# Nanobody substitutions against a RelE/StbE toxin

The target is a type II toxin-antitoxin system mRNA interferase toxin of the RelE/StbE family, from Candidatus Uhrbacteria.

Target sequence: MMSVLQFTQHALNDLEVIPKNIAQRIVLKLEFYLSTNNPMRFAKALSGPLQGFSRFRIGDYRVIFEQNASGKIVIYTILRIKHRREIYE

Starting nanobody, numbered sequentially: QVQLVESGGGLVQAGGSLRLSCAASGYTDRIAYVGWFRQAPGKEREGVAAMSLFAGRTLYADSVKGRFTISRDKGKNTVYLQMDSLKPEDTATYYCAAALLGGGRDPFSQWGQGTQVTVSS

Modelled complex:
């Protein structure tokens, strides 16, 4: 089974405002999670208006994503990358 | 606006080896993954191997694990598929494909023309 990482344009814009070395560490950590047998073990499911989405916690950042399967590929689509100070939920 | 060109296909005896190349050109800095797919006549196209160009993480279909190795030439925007211990069931057209940043739910949107691999018994 192949797990791939994708980003929405909003998530790419979020990365652009993060210092480059930190953004690189976030992406490397995401790829590490996807290399494991169960990436969702590192995630927390979100509720309420965000039901169906999950988040990873990487340092001071929260990474909001959804998981979809397309045949034999599992796609982790990063929706937002927010600093913990920006979390309102 | 990424162009992908495969090469290295051919006819090989069972148990033999081939090395496929996928050269990328154009706006290659938007590539997140490069992958190899294959399609035999009358069958669905299937993923064979892929590599993350961010972290170097490699992915393989179970049917090729231990026999195929995906790798990258950092200086030439080229990704390789080393295929060892080839079997007749590996016979297919092999396609290089790229997943671009911002591709949404269809991760592989850029495709090469394909190169034929034929493994004789």
């Amino acid at each position: 089974m192949m797990s791939v990482l994708q980003f929405t344009q909003h998530a790419l814009n979020d990365l652009e405002v993060i210092p480059k070395n930190i953004a690189q560490r976030i992406v490397l950590k995401l790829e590490f999670y996807l290399s494991t047998n169960n990436p969702m073990r590192f995630a927390k499911a979100l509720s309420g208006p965000l039901q169906g989405f999950s988040r990873f916690r990487i340092g001071d950042y929260r990474v909001i994503f959804e998981q979809n399967a397309s045949g034999k590929i599992v796609i982790y689509t990063i929706l937002r990358i927010k600093h913990r100070r920006e979390i309102y939920e | 606006q990424v162009q992908l060109v495969e090469s290295g296909g051919g006819l090989v005896q069972a148990g033999g080896s081939l090395r496929l190349s996928c050269a990328a050109s154009g706006y290659t800095d938007r590539i997140a993954y490069v992958g190899w797919f294959r399609q035999a006549p009358g069958k669905e196209r299937e993923g064979v191997a892929a590599m993350s160009l961010f972290a170097g993480r490699t992915l393989y279909a179970d049917s090729v694990k231990g026999r195929f190795t995906i790798s990258r030439d950092k200086g030439k925007n080229t990704v390789y598929l080393q295929m060892d211990s080839l079997k007749p069931e590996d016979t297919a057209t092999y396609y290089c494909a790229a997943a671009l940043l911002g591709g949404g739910r269809d991760p592989f949107s850029q495709w090469g023309q394909g190169t034929q691999v034929t493994v004789s018994s």

Nothing here was measured; all structures and outcomes are computed predictions.

## Trial 1

Binding is modelled for R to G at position 105 with F to L at position 108, which together hurt it. In the binder's CDR3, R105 forms a salt bridge with target E66, while F108 grazes target V4 and I73. The variant cannot be placed reliably, perhaps for want of that charge pair, so the starting design remains the current lead.

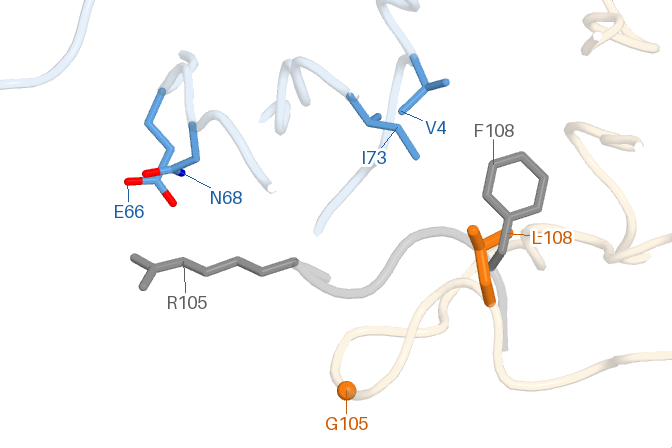
Binder G105 and L108 laid onto the earlier pose near target V4, E66 and I73, with old side chains gray, new ones orange and target residues blue. These views use one predicted model apiece and draw its polar contacts as dashes; a bond that most other predictions lack is treated as absent in the text.

## Trial 2

For A to S at position 55 with D to N at position 106, the prediction is far better. Binder S55 keeps alanine's packing against target E31, on a helix, and adds a hydrogen bond to it; position 106 makes no steady contact either way. Binder F54 gains target L5, and a backbone hydrogen bond to target Q6 passes from binder P107 to G102. The hydroxyl is a plausible cause, though not isolated, and both substitutions carry forward.

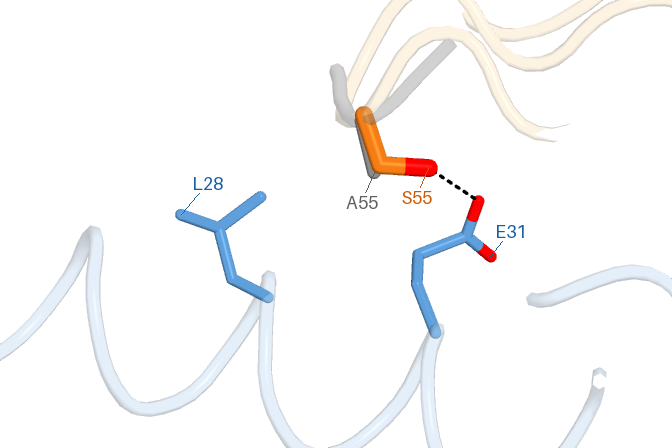
A to S at binder position 55, beside target L28 and E31.

## Trial 3

The binder with F to L at position 54 is a stronger predicted hit than the current lead. In CDR2, phenylalanine lies against target L5, F7, V27 and E31, whereas leucine keeps only V27. The contacts do not explain the gain, but L54 is kept.

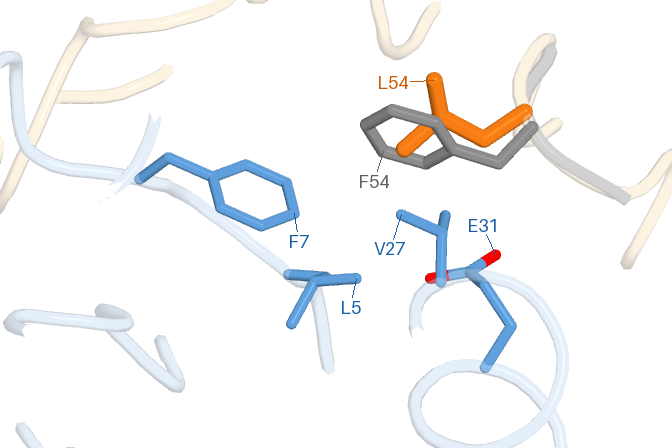
F to L at binder position 54, with target L5, F7, V27 and E31.

## Trial 4

Binding is modelled for L to V at position 101, which hurts it badly. Binder L101, in CDR3, rests against target F7 and L12, and with valine no dependable pose emerges. The shorter, beta-branched side chain may not reach this hydrophobic patch.

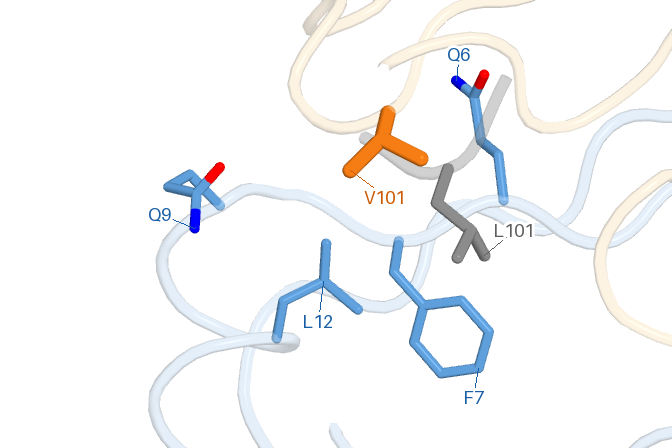
L to V at binder position 101, near target F7 and L12.

## Trial 5

For Y to F at position 33 with S to P at position 52, the prediction is far worse. Binder Y33 in CDR1 and S52 in CDR2 both hydrogen-bond to target E31, and Y33 also bonds to the backbone of target L5. Both hydroxyls go, and proline may strain the loop; either could explain why the binder's placement becomes uncertain.

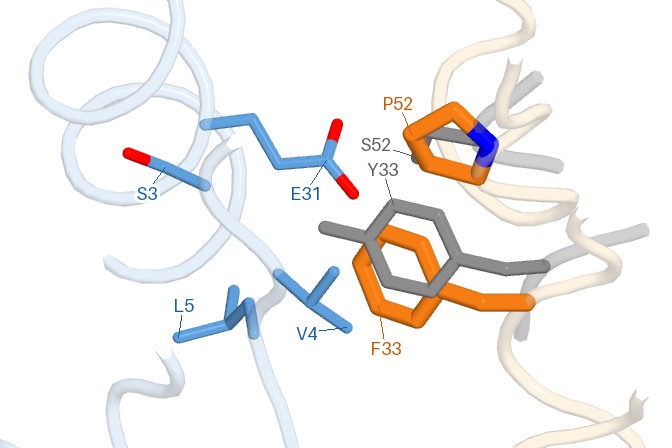
Binder Y33 and S52 replaced by F and P, near target L5 and E31.

## Trial 6

The binder with R to F at position 30 is a weaker predicted hit than the current lead. This CDR1 arginine only brushes target L12, and phenylalanine finds no lasting contact. So small a change in contacts leaves the decline unexplained.

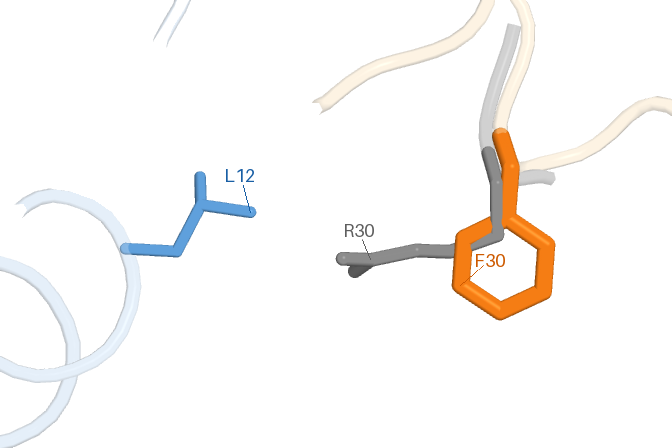
R to F at binder position 30, with target L12.

## Trial 7

Binding is modelled for S to Y at position 55 with F to N at position 108, which hurt it greatly. Binder S55 hydrogen-bonds to target E31, and F108 now lies against target V4 and I73. The variant has no convincing pose: tyrosine may crowd the helix, and polar asparagine may suit the hydrophobic strand residues poorly.

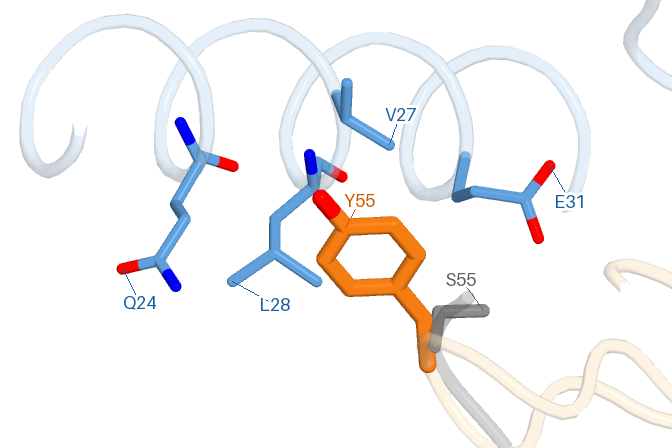
S to Y at binder position 55, laid onto the earlier pose near target V27, L28 and E31.

## Trial 8

For Y to F at position 33 alone, the prediction is far worse. Phenylalanine retains the ring that sits against target V4 and L5, yet the complex becomes ill defined. This isolates the hydroxyl, suggesting that its hydrogen bonds to target E31 and the L5 backbone anchor the binder across helix and strand.

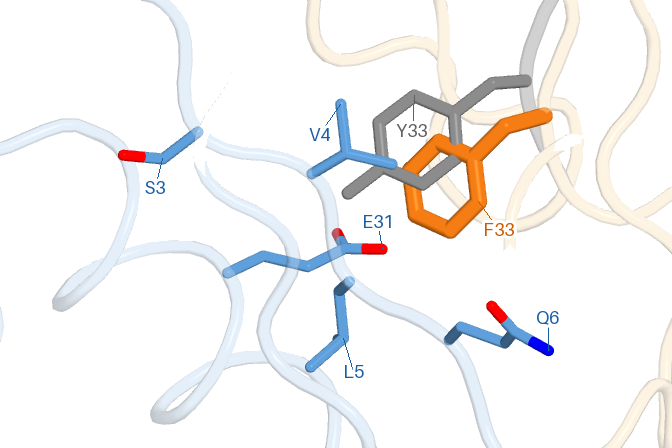
Y to F at binder position 33, beside target V4, L5 and E31.

## Trial 9

The binder with L to W at position 101 is a weaker predicted hit than the current lead. Tryptophan still contacts target F7 and L12 and gains a backbone hydrogen bond with F7, while binder G102 loses its own. Binder L54 also gains packing on target E31, and binder G104 a backbone bond to target Q6. The bulky ring may force a less favorable loop arrangement despite these additions.

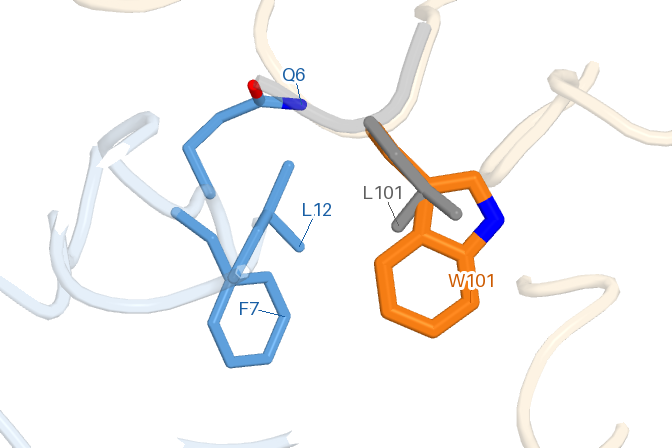
L to W at binder position 101, with target Q6, F7 and L12.

## Trial 10

Binding is modelled for Y to S at position 33 with S to D at position 52, which hurt it severely. No reliable pose remains. Serine is probably too short to replace tyrosine's contacts with target V4, L5 and E31, while aspartate would set a negative charge beside E31 where binder S52 offered a hydrogen bond.

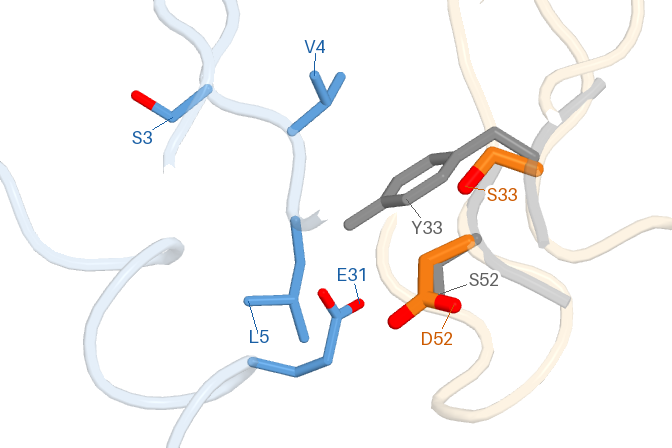
Substituted binder residues S33 and D52, laid onto the earlier pose near target V4, L5 and E31.

## Trial 11

For Y to L at position 33 with S to N at position 52, the prediction is far worse. Both original side chains hydrogen-bond to target E31, and without them the docking is uncertain. Leucine cannot make that bond, and asparagine may present its donor at the wrong distance.

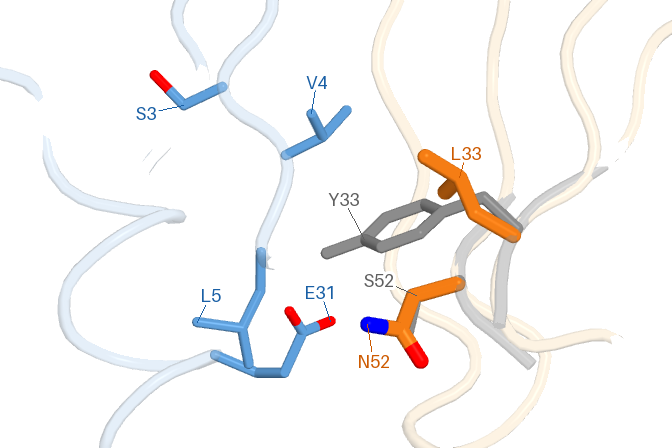
Substituted binder residues L33 and N52, laid onto the earlier pose near target V4, L5 and E31.

## Trial 12

The binder with S to R at position 55 and R to N at position 105 is a far weaker predicted hit than the current lead. It gives up the serine bonded to target E31 and the salt bridge to target E66, and finds no settled pose. Arginine complements E31 in charge but may be too large at 55; the two effects cannot be separated.

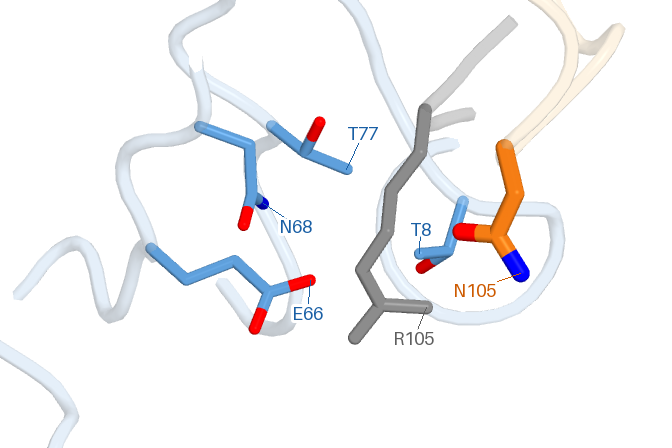
R to N at binder position 105, laid onto the earlier pose near target E66, N68 and T77.

## Trial 13

Binding is modelled for L to N at position 101 with G to T at position 102, which hurt it sharply. Binder L101 covers target F7 and L12, while the G102 backbone bonds to target Q6 and F7. The variant cannot be positioned with confidence, perhaps because asparagine is too polar or threonine restricts the loop.

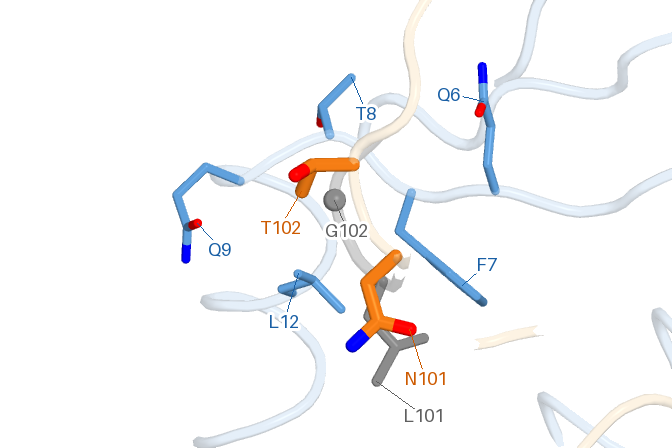
Binder L101 and G102 replaced by N and T, near target Q6, F7 and L12.

## Trial 14

For A to E at position 50 with R to H at position 57, the prediction is far worse. In CDR2, A50 only skims target M2, but R57 salt-bridges target E31, bonds to the target S3 backbone and lies along target E31, L34 and S35. The pose becomes doubtful, plausibly because histidine is shorter and mostly neutral, though the added glutamate may contribute.

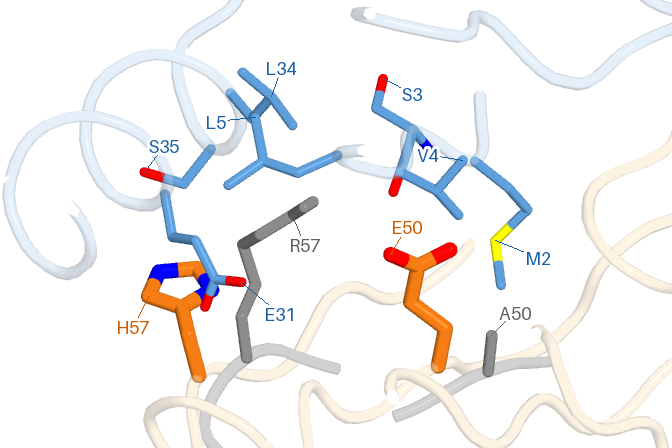
Binder A50 and R57 replaced by E and H, with target M2, S3, E31 and L34.

## Trial 15

The binder with R to L at position 57 is a far weaker predicted hit than the current lead. This substitution alone leaves no trustworthy pose. Leucine can neither pair with target E31 nor hydrogen-bond to target S3 through its side chain, so arginine's reach and charged tip both seem important.

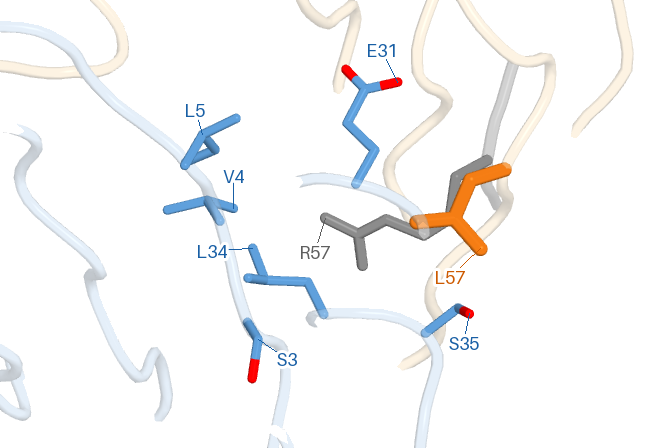
R to L at binder position 57, with target S3, E31, L34 and S35.

## Trial 16

Binding is modelled for A to G at position 32 with P to A at position 107, which help it. Position 32, in CDR1, has no steady contact before or after. Binder A107 keeps proline's packing on target I75 but releases target Q6, and binder G103 gains a backbone hydrogen bond with target F7. Added flexibility may let CDR3 settle along the strand, though neither substitution is tested alone. Both carry forward.

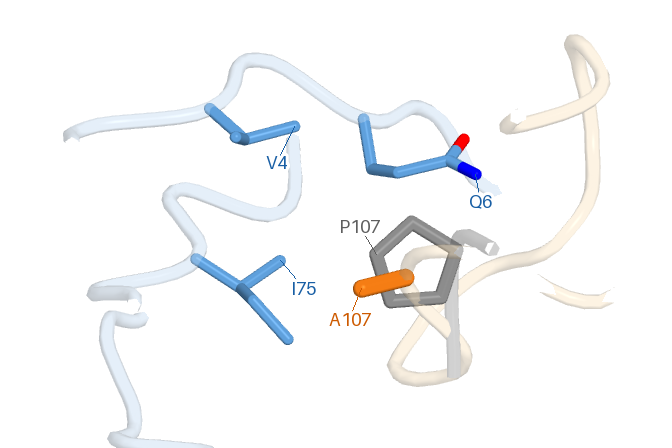
P to A at binder position 107, with target V4, Q6 and I75.

## Trial 17

For L to N at position 53 with G to S at position 103, the prediction is about the same. Binder position 53 has no persistent contact in either form. Binder S103 keeps glycine's backbone bond with target F7 and loses the one to Q6, apparently at little cost. The current lead stays.

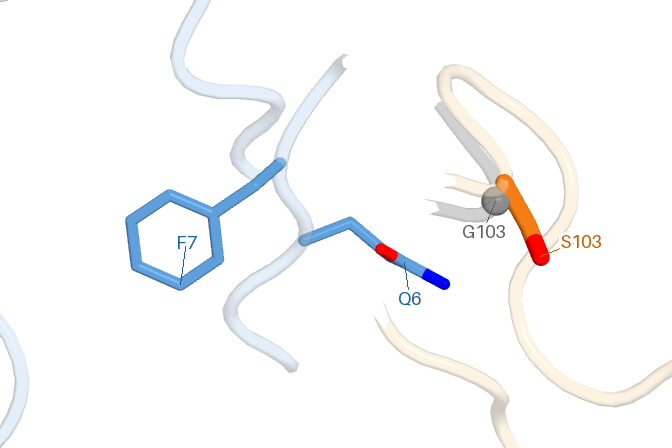
G to S at binder position 103, beside target Q6 and F7.

## Trial 18

The binder with S to A at position 55 and R to K at position 105 is a weaker predicted hit than the current lead. Alanine still touches target E31 but loses the hydrogen bond. Lysine keeps the charge yet loses the salt bridge, merely grazing target E66, N68, I75 and T77. Either loss could be responsible.

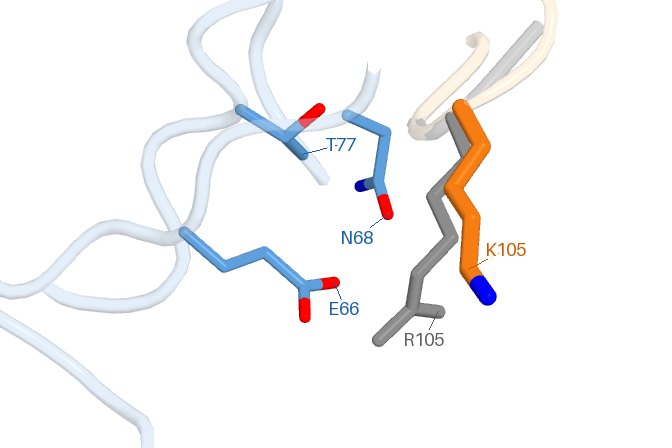
R to K at binder position 105, with target E66, N68 and T77.

## Trial 19

Binding is modelled for V to M at position 34 with G to S at position 103, which neither help nor hurt it appreciably. Neither residue at binder position 34 steadily engages the target. Binder S103 loses the backbone bonds to target Q6 and F7, but binder G102 picks one up to Q6, perhaps compensating. Neither substitution is kept.

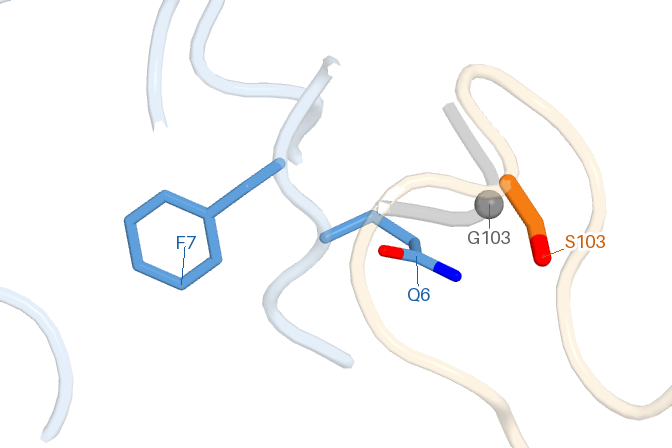
G to S at binder position 103, with target Q6 and F7.

## The best design and what the target wants

The best design carries G32, L54, S55, N106 and A107. It is predicted to bind far better than the start, with a confidently modelled interface.

Final sequence: QVQLVESGGGLVQAGGSLRLSCAASGYTDRIGYVGWFRQAPGKEREGVAAMSLLSGRTLYADSVKGRFTISRDKGKNTVYLQMDSLKPEDTATYYCAAALLGGGRNAFSQWGQGTQVTVSS

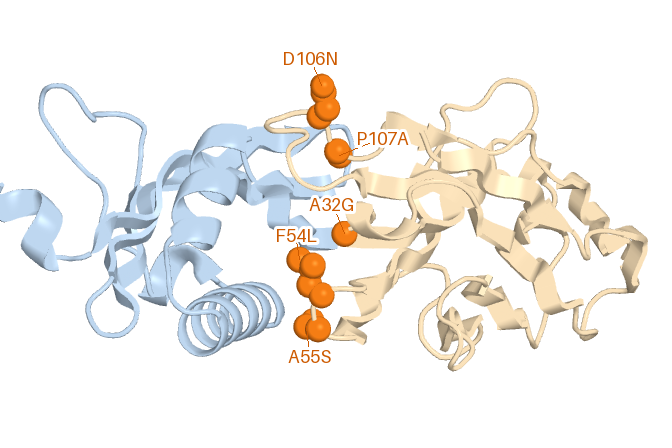
The whole final complex, with the target pale blue, the binder pale orange and side chains that differ from the start as orange spheres.

The predictions favor surrounding target E31 with hydrogen-bond donors: binder Y33, S52, S55 and R57. The evidence is clearest for Y33 and R57, which also grip the target strand's backbone and each suffer greatly when replaced alone. The serines are changed only alongside other positions. Nearby, leucine is preferred to phenylalanine at 54, against target V27.

In CDR3, they favor leucine at 101 against target F7, a glycine-rich stretch whose backbone bonds to target Q6 and F7, and probably arginine at 105 for target E66. Serine appears tolerated at 103, and alanine at 107 suffices to contact target I75.

They argue against removing the binder's Y33 hydroxyl, shortening R57, putting valine or tryptophan at 101, or putting phenylalanine at 30. Less directly, they also disfavor a polar residue at 108 and bulky or acidic replacements for the serines facing target E31.